Scientist: The target is a DUF1330 domain-containing protein from Mycobacteriaceae, and the binder is a nanobody, numbered sequentially along its chain.

The target sequence is: MSSSLGPTAEQFGALAARPADAPVVMVNLLKFKTPGGLESYRRYGLEVAPHLERVGATVRYAGTAPAYVIGDGERPWWDAILIVEYPTPQAFIDMVSTPEYAKVHEHRAAGLDRGDLIATSAWSLADS

The starting nanobody is: QLQLVESGGGLVQAGGSLRLSCTASGSTSSMGWFRQGPGKEREFVAVIIVSSGSTYYVDSVKGRFTISRDNAKNTLYLQMNSLKSEDTAVYYCAADSAERPIKTYWGKGTRVTVSS

The predicted pose of the binder on its target:
């Protein structure tokens, strides 16, 4: 019954405990059902747009066709990656907590065999 | 930037029909229609997936509305039949770009008013 929509209670709490005034960049790693999973996910992608806009979220990157350049194994387990920035942890929580989003989420869930959602914070690799 | 231009809105009596059009300036991966009625949030109406031609509708319009696309003209259509007063709204064309930047683009909307 665990939804690919949202975290467990423990995961939700950890997200809420992140710095409240800092952006959260979400890494989505997506494995589509075959057949038809990508089509369901594309439906979700359009239908979720007003919800993302309402909370100020931005899609930073979308990629497909992953392949190892360094690593073990023949292929990563996921088919696609989406990088989505939320202005705060609360922005994500607000989006996923509405009944209107729950309706749209059904199409995300219908499209995925697996969907990992990983919160990250910006990391400066260079000093100026 | 992807530009979307809607047309075809107007006043129509209940039971009537209307056809909306939306022309896109660039490549899209999916296109659809949303609507916003008085005092309501914008709601999904219909979507077409460009690569497969698959279509999906909100339950309240199934059997009455048909979404379609002319690939050569890069134009999205919404054929609205058996119109009801609750269909009164501003209708917005939406599209996900097939190219960068990766985001959803919106038209300015076209008003549909269904009188009883």
């Amino acid at each position: 019954m665990s939804s690919s929509l949202g975290p467990t209670a423990e995961q939700f709490g950890a997200l809420a405990a992140r710095p409240a005034d800092a952006p959260v960049v979400m890494v989505n790693l997506l494995k589509f059902k075959t057949p038809g999973g990508l089509e369901s996910y594309r439906r979700y992608g359009l239908e979720v747009a007003p919800h993302l806009e309402r909370v100020g979220a931005t899609v930073r990157y979308a990629g497909t066709a992953p392949a190892y350049v360094i690593g073990d194994g023949e292929r990563p387990w996921w088919d696609a990656i989406l990088i989505v920035e939320y202005p705060t942890p609360q922005a994500f929580i607000d989006m996923v907590s509405t009944p209107e989003y729950a309706k749209v989420h059904e199409h995300r869930a219908a499209g995925l065999d697996r969907g990992d959602l990983i919160a990250t914070s910006a990391w400066s690799l260079a000093d100026s | 930037q992807l530009q979307l231009v809607e047309s075809g809105g107007g006043l129509v009596q209940a039971g009537g029909s209307l056809r909306l059009s939306c022309t896109a300036s660039g490549s899209t991966s999916s296109m659809g229609w949303f609507r916003q009625g008085p005092g309501k949030e914008r709601e999904f109406v219909a979507v077409i997936i460009v690569s497969s031609g698959s279509t999906y509708y909100v339950d309240s319009v199934k059997g009455r509305f048909t979404i379609s696309r002319d690939n050569a003209k890069n134009t999205l259509y919404l054929q609205m039949n058996s119109l009801k007063s609750e269909d009164t709204a501003v209708y917005y064309c939406a599209a996900d770009s097939a190219e960068r930047p990766i985001k959803t683009y919106w038209g300015k909307g076209t008003r549909v008013t269904v009188s009883s």

Where is the site?

Colleague: It covers a helical stretch of the target, from E39 to R54, and neighbouring strand residues, including V59, Y61, A62 and L82. Every structure and binding outcome we discuss is a computed prediction, with no experimental measurement behind it. Each trial mutates the best design so far, which we call the parent.

Scientist: Is the D96G variant a stronger binder?

Colleague: No, it's predicted to be weaker, so the parent stays. Binder D96 only grazes target G45 and L46, yet with glycine the complex has no reliable pose. Added flexibility may unsettle the binder's CDR3 loop, which carries this position.

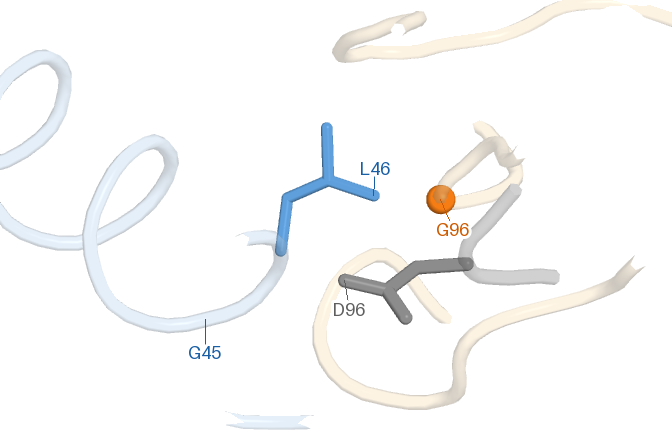
D96G beside target G45 and L46, with the old side chain gray, the new residue orange and target residues blue. Here and below, any dashes link polar atoms that lie close in one sampled model; the text counts only contacts that most of the models share.

Scientist: Does I102S hurt binding?

Colleague: Yes, it hurts predicted binding and is dropped. Binder I102, also in CDR3, rests against target V59 and A62, whereas the serine variant cannot be placed with confidence. A small polar side chain probably covers these nonpolar strand residues poorly.

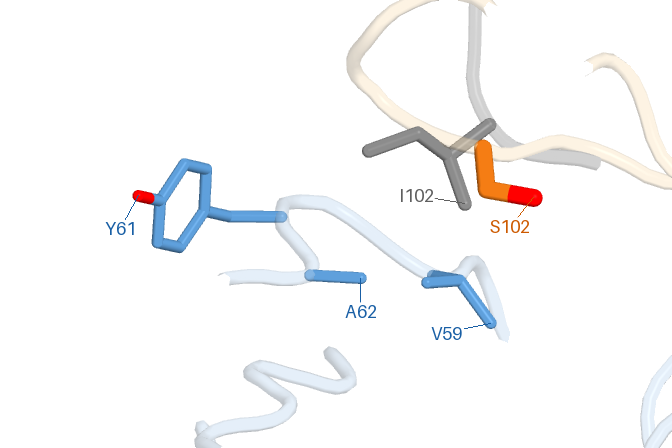
I102S with target V59, Y61 and A62.

Scientist: Relative to the parent, is I49T tighter or looser?

Colleague: Looser in the prediction, so isoleucine stays. Binder I49 lies against target E39 and R42, and threonine leaves the docking uncertain. Charged residues have nonpolar stems, which the larger isoleucine may cover better.

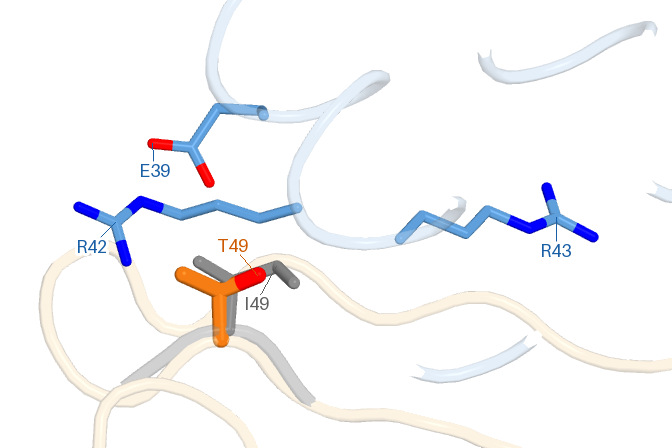
I49T laid onto the parent's pose, with target E39, R42 and R43.

Scientist: How does binding shift, if at all, with R100N?

Colleague: Predicted binding shifts upward, and this becomes the parent. Binder R100 only brushes target Y61, and asparagine makes no consistent contact, so the contacts don't explain the gain.

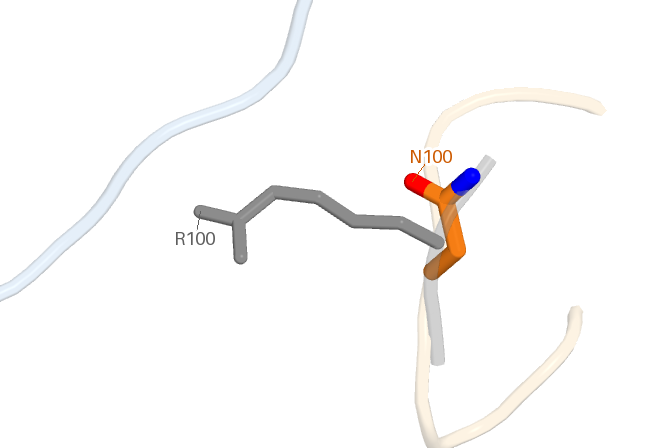
R100N, with the old binder laid onto the new pose and no target residue close enough to draw.

Scientist: What's your verdict on S29Q: a help, a hindrance, or neither?

Colleague: A large predicted help, and it is carried forward. Binder S29, in CDR1, has no stable partner, while glutamine lies against target R42. Its extra length seems to bridge a gap to the helix.

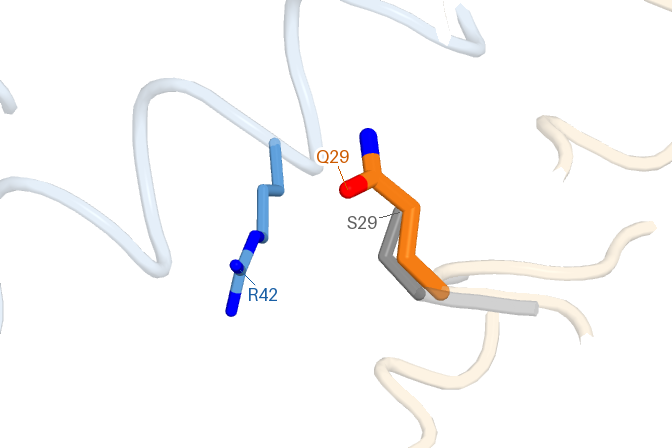
S29Q with target R42.

Scientist: Does D96N make a stronger binder?

Colleague: Yes, it's predicted to be far stronger, and it joins the parent. In the outgoing parent, binder D96 hydrogen-bonds to the backbone of target L46. Asparagine bonds to the backbone of target G45 instead, still touching L46. Its neutral amide can donate a hydrogen bond and may be easier to bury than a charge.

Elsewhere, binder S51 gains a hydrogen bond to target R42, and binder N100 and P101 meet target A62 and Y41 respectively, although binder I102 leaves target Y61.

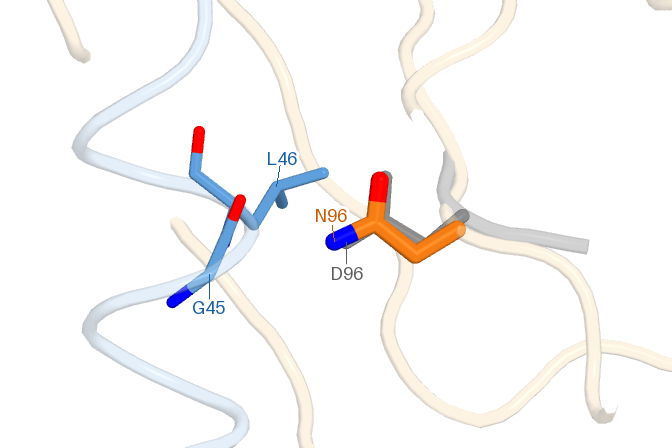
D96N with target G45 and L46.

Scientist: Is binding hurt by I102T?

Colleague: Yes, modelled binding suffers, so the parent stands. Binder I102 now nestles among target Y41, V59 and L82, while threonine sits against V59, Y61 and A62. Binder N100 loses target A62, and binder P101 loses target Y41 and L82, suggesting that isoleucine helps seat the surrounding loop.

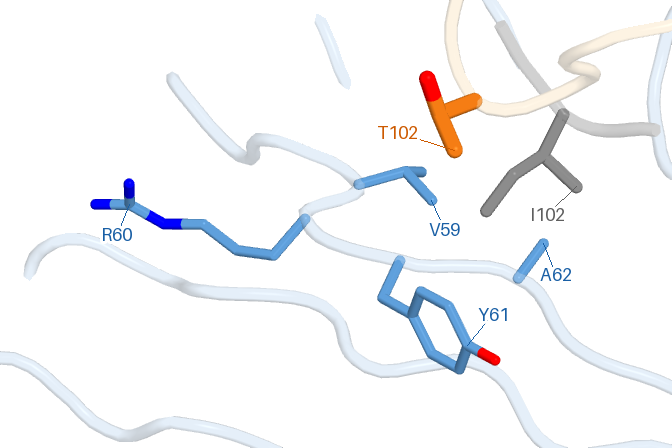
I102T, with the old binder laid onto the new pose, beside target V59, R60, Y61 and A62.

Scientist: Is A94T tighter or looser than the parent?

Colleague: Far looser by prediction, and it is discarded. Binder A94, at the base of CDR3, just reaches target L46, while threonine holds no steady contact. The pose shifts, separating binder N96 from target L46 and binder W106 from target E53. There may be too little room for a branched side chain.

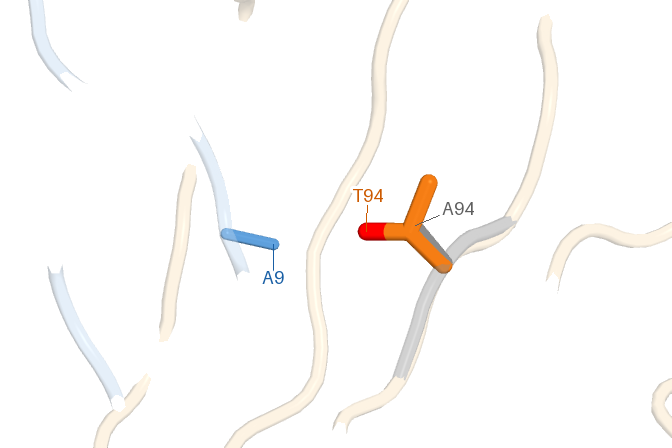
A94T, with the old binder laid onto the new pose, beside target A9.

Scientist: Which way, if any, does Q29H move binding?

Colleague: Downward in the prediction, so glutamine stays. Both side chains lie against target R42 and hydrogen-bond to it, which leaves the difference unexplained.

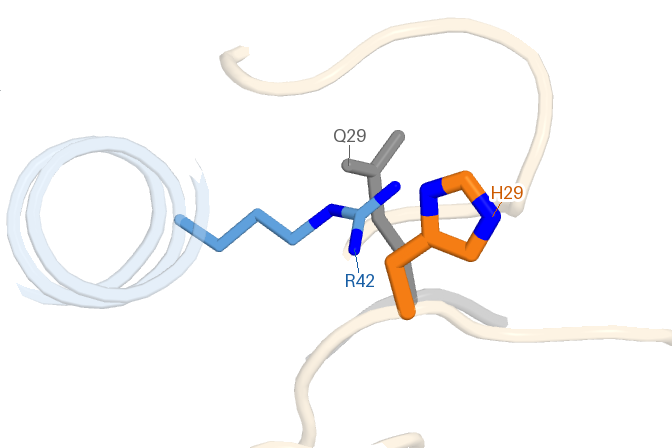
Q29H with target R42.

Scientist: Would you call Y56S a help, a hindrance, or neither?

Colleague: A large predicted hindrance, so tyrosine remains. Binder Y56 hydrogen-bonds to target E39 and leans on target R43, and serine keeps only the R43 contact, presumably for lack of reach. Binder S51 also loses its bond to target R42. Binder R42 gains a salt bridge to target E53 and binder V47 meets target R43, but these apparently cannot compensate.

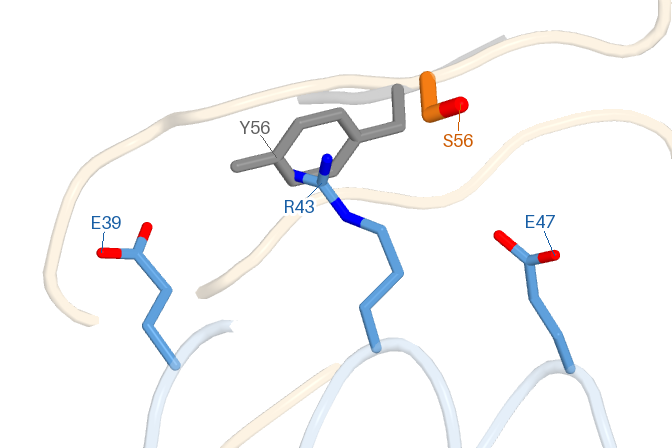
Y56S with target E39, R43 and E47.

Scientist: Is the E99K variant a stronger binder?

Colleague: No, it's expected to bind about as well, and the parent stays. Either side chain merely skims target A62, which may be why reversing the charge matters so little.

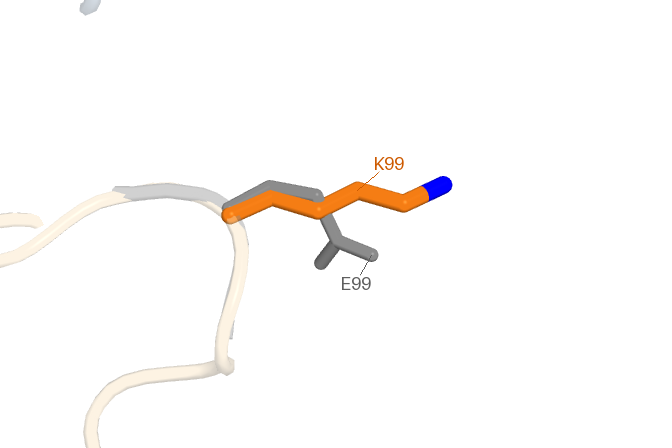
E99K, with no target residue close enough to draw.

Scientist: Does E99D hurt binding?

Colleague: No, predicted binding is essentially unchanged, and the mutation isn't kept. The shorter acid grazes target A62 just as glutamate does, consistent with a position on the fringe of the interface.

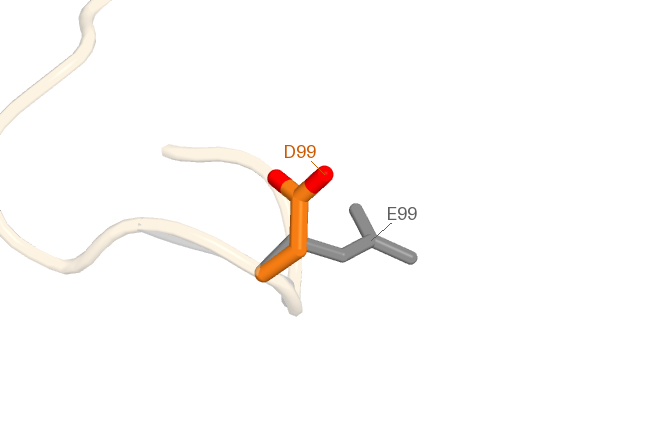
E99D, with no target residue near enough to show.

Scientist: Compared with the parent, is T104Y tighter or looser?

Colleague: It's computed to be far looser, so threonine stays. Binder T104 sits against A49 on the target helix, and with tyrosine no dependable pose emerges. The ring is probably too large for that space.

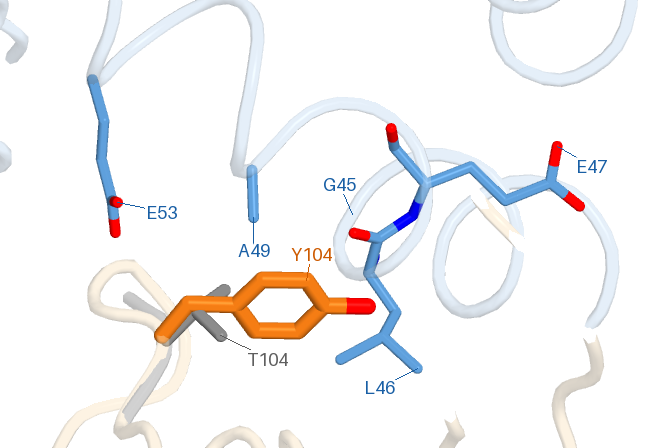
T104Y laid onto the parent's pose, with target G45, L46, E47, A49 and E53.

Scientist: How does binding shift, if at all, with I102S in the present parent?

Colleague: Sharply downward in the prediction, and it is again dropped. Of isoleucine's target partners, Y41, V59 and L82, serine retains only V59. Binder N100 and P101 lose the same contacts as with threonine, which supports the idea that this loop needs a sizeable nonpolar anchor.

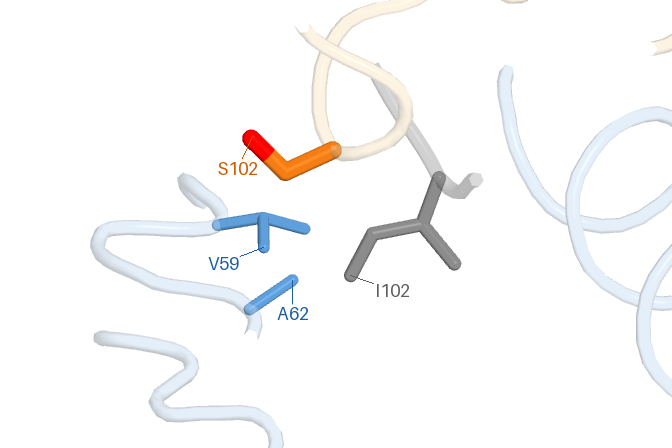
I102S, with the old binder laid onto the new pose, beside target V59 and A62.

Scientist: What's your verdict on T104F?

Colleague: A major hindrance to predicted binding, so the parent holds. Threonine's contact with target A49 gives way to an uncertain pose. Phenylalanine lacks tyrosine's hydroxyl, so the bulky ring they share is the likelier problem.

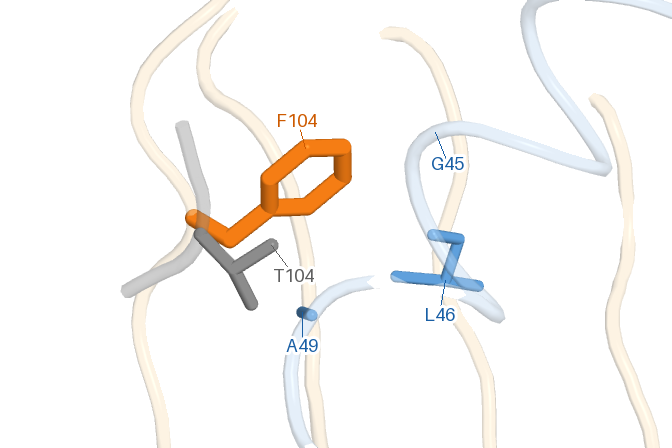
T104F with target G45, L46 and A49.

Scientist: Does N96K give a stronger binder?

Colleague: No, it's modelled as far weaker, and asparagine stays. Lysine still touches target L46 but lacks the bond to the backbone of target G45. Binder Q29 and S51 lose their bonds to target R42, and binder N100 leaves target A62, though binder I102 gains target Y61. Taken with glycine and aspartate, this suggests the position suits a compact, neutral side chain that can hydrogen-bond.

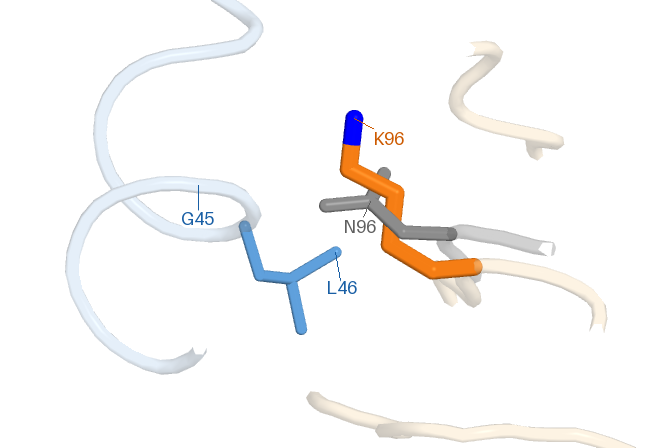
N96K with target G45 and L46.

Scientist: Does N100I hurt binding?

Colleague: Yes, it hurts in the prediction and isn't kept. Binder N100 rests on target A62, while isoleucine only brushes V59 and A62. Binder I102 picks up target V48 and L52, but both it and binder P101 lose target Y41, and binder K103 loses target V59. Asparagine may support the loop's shape better than isoleucine or arginine does.

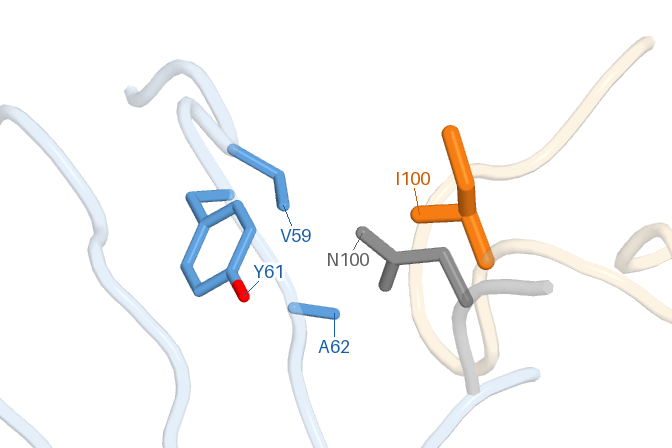
N100I with target V59, Y61 and A62.

Scientist: Is I102H a tighter or a looser binder than the parent?

Colleague: Looser, as computed, so isoleucine stays. Histidine keeps the contacts with target Y41, V59 and L82, adding one with Y44 and a hydrogen bond to Y41. However, binder K103 loses target V59, and binder W106 loses target A49. As with serine and threonine, polarity may be costly in this largely nonpolar patch, even when it brings new contacts.

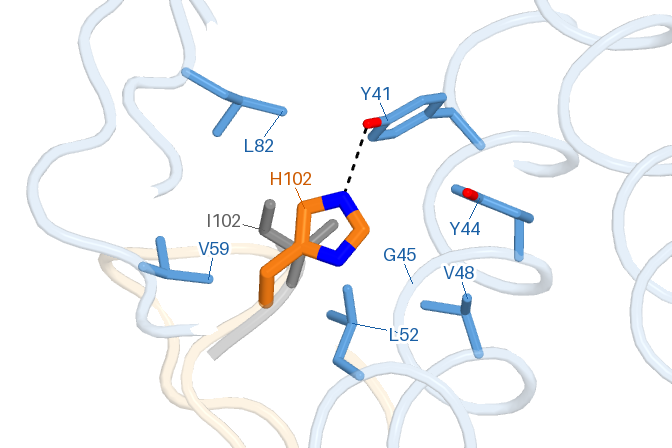
I102H with target Y41, Y44, G45, V48, L52, V59 and L82.

Scientist: Which design comes out best overall?

Colleague: The S29Q/D96N/R100N variant, which is predicted to bind far better than the start and has a confidently modelled interface.

Its sequence is: QLQLVESGGGLVQAGGSLRLSCTASGSTQSMGWFRQGPGKEREFVAVIIVSSGSTYYVDSVKGRFTISRDNAKNTLYLQMNSLKSEDTAVYYCAANSAENPIKTYWGKGTRVTVSS

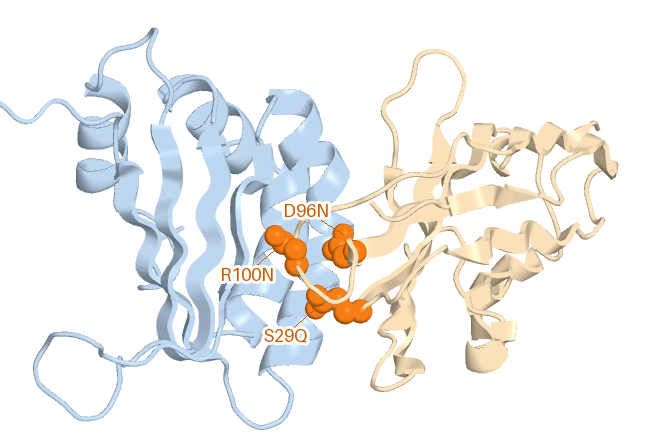
The whole final complex, with the target pale blue, the binder pale orange and side chains that differ from the start as orange spheres.

Scientist: So what does this target want from a binder?

Colleague: At the charged end of the helix, the predictions favor hydrogen-bonding partners with enough reach. Binder Q29 and S51 engage target R42, and binder S52, S54 and Y56 engage target E39, with binder I49 packed against both. Shorter side chains at binder 29, 49 and 56 fare worse.

Along the helix, they favor a neutral amide at binder 96 for the backbone of target G45, with binder F34 and V47 covering target L46, and binder W106 spanning target A49, P50 and E53. Small residues are preferred nearby, namely alanine at binder 94 and threonine at 104.

Toward the strands, they favor isoleucine at binder 102 against target Y41, V59 and L82, supported by binder N100 and P101, while binder 99 tolerates either charge. In the binder, they argue against polar replacements at 102, aromatic rings at 104, added bulk at 94, and glycine or a charge at 96.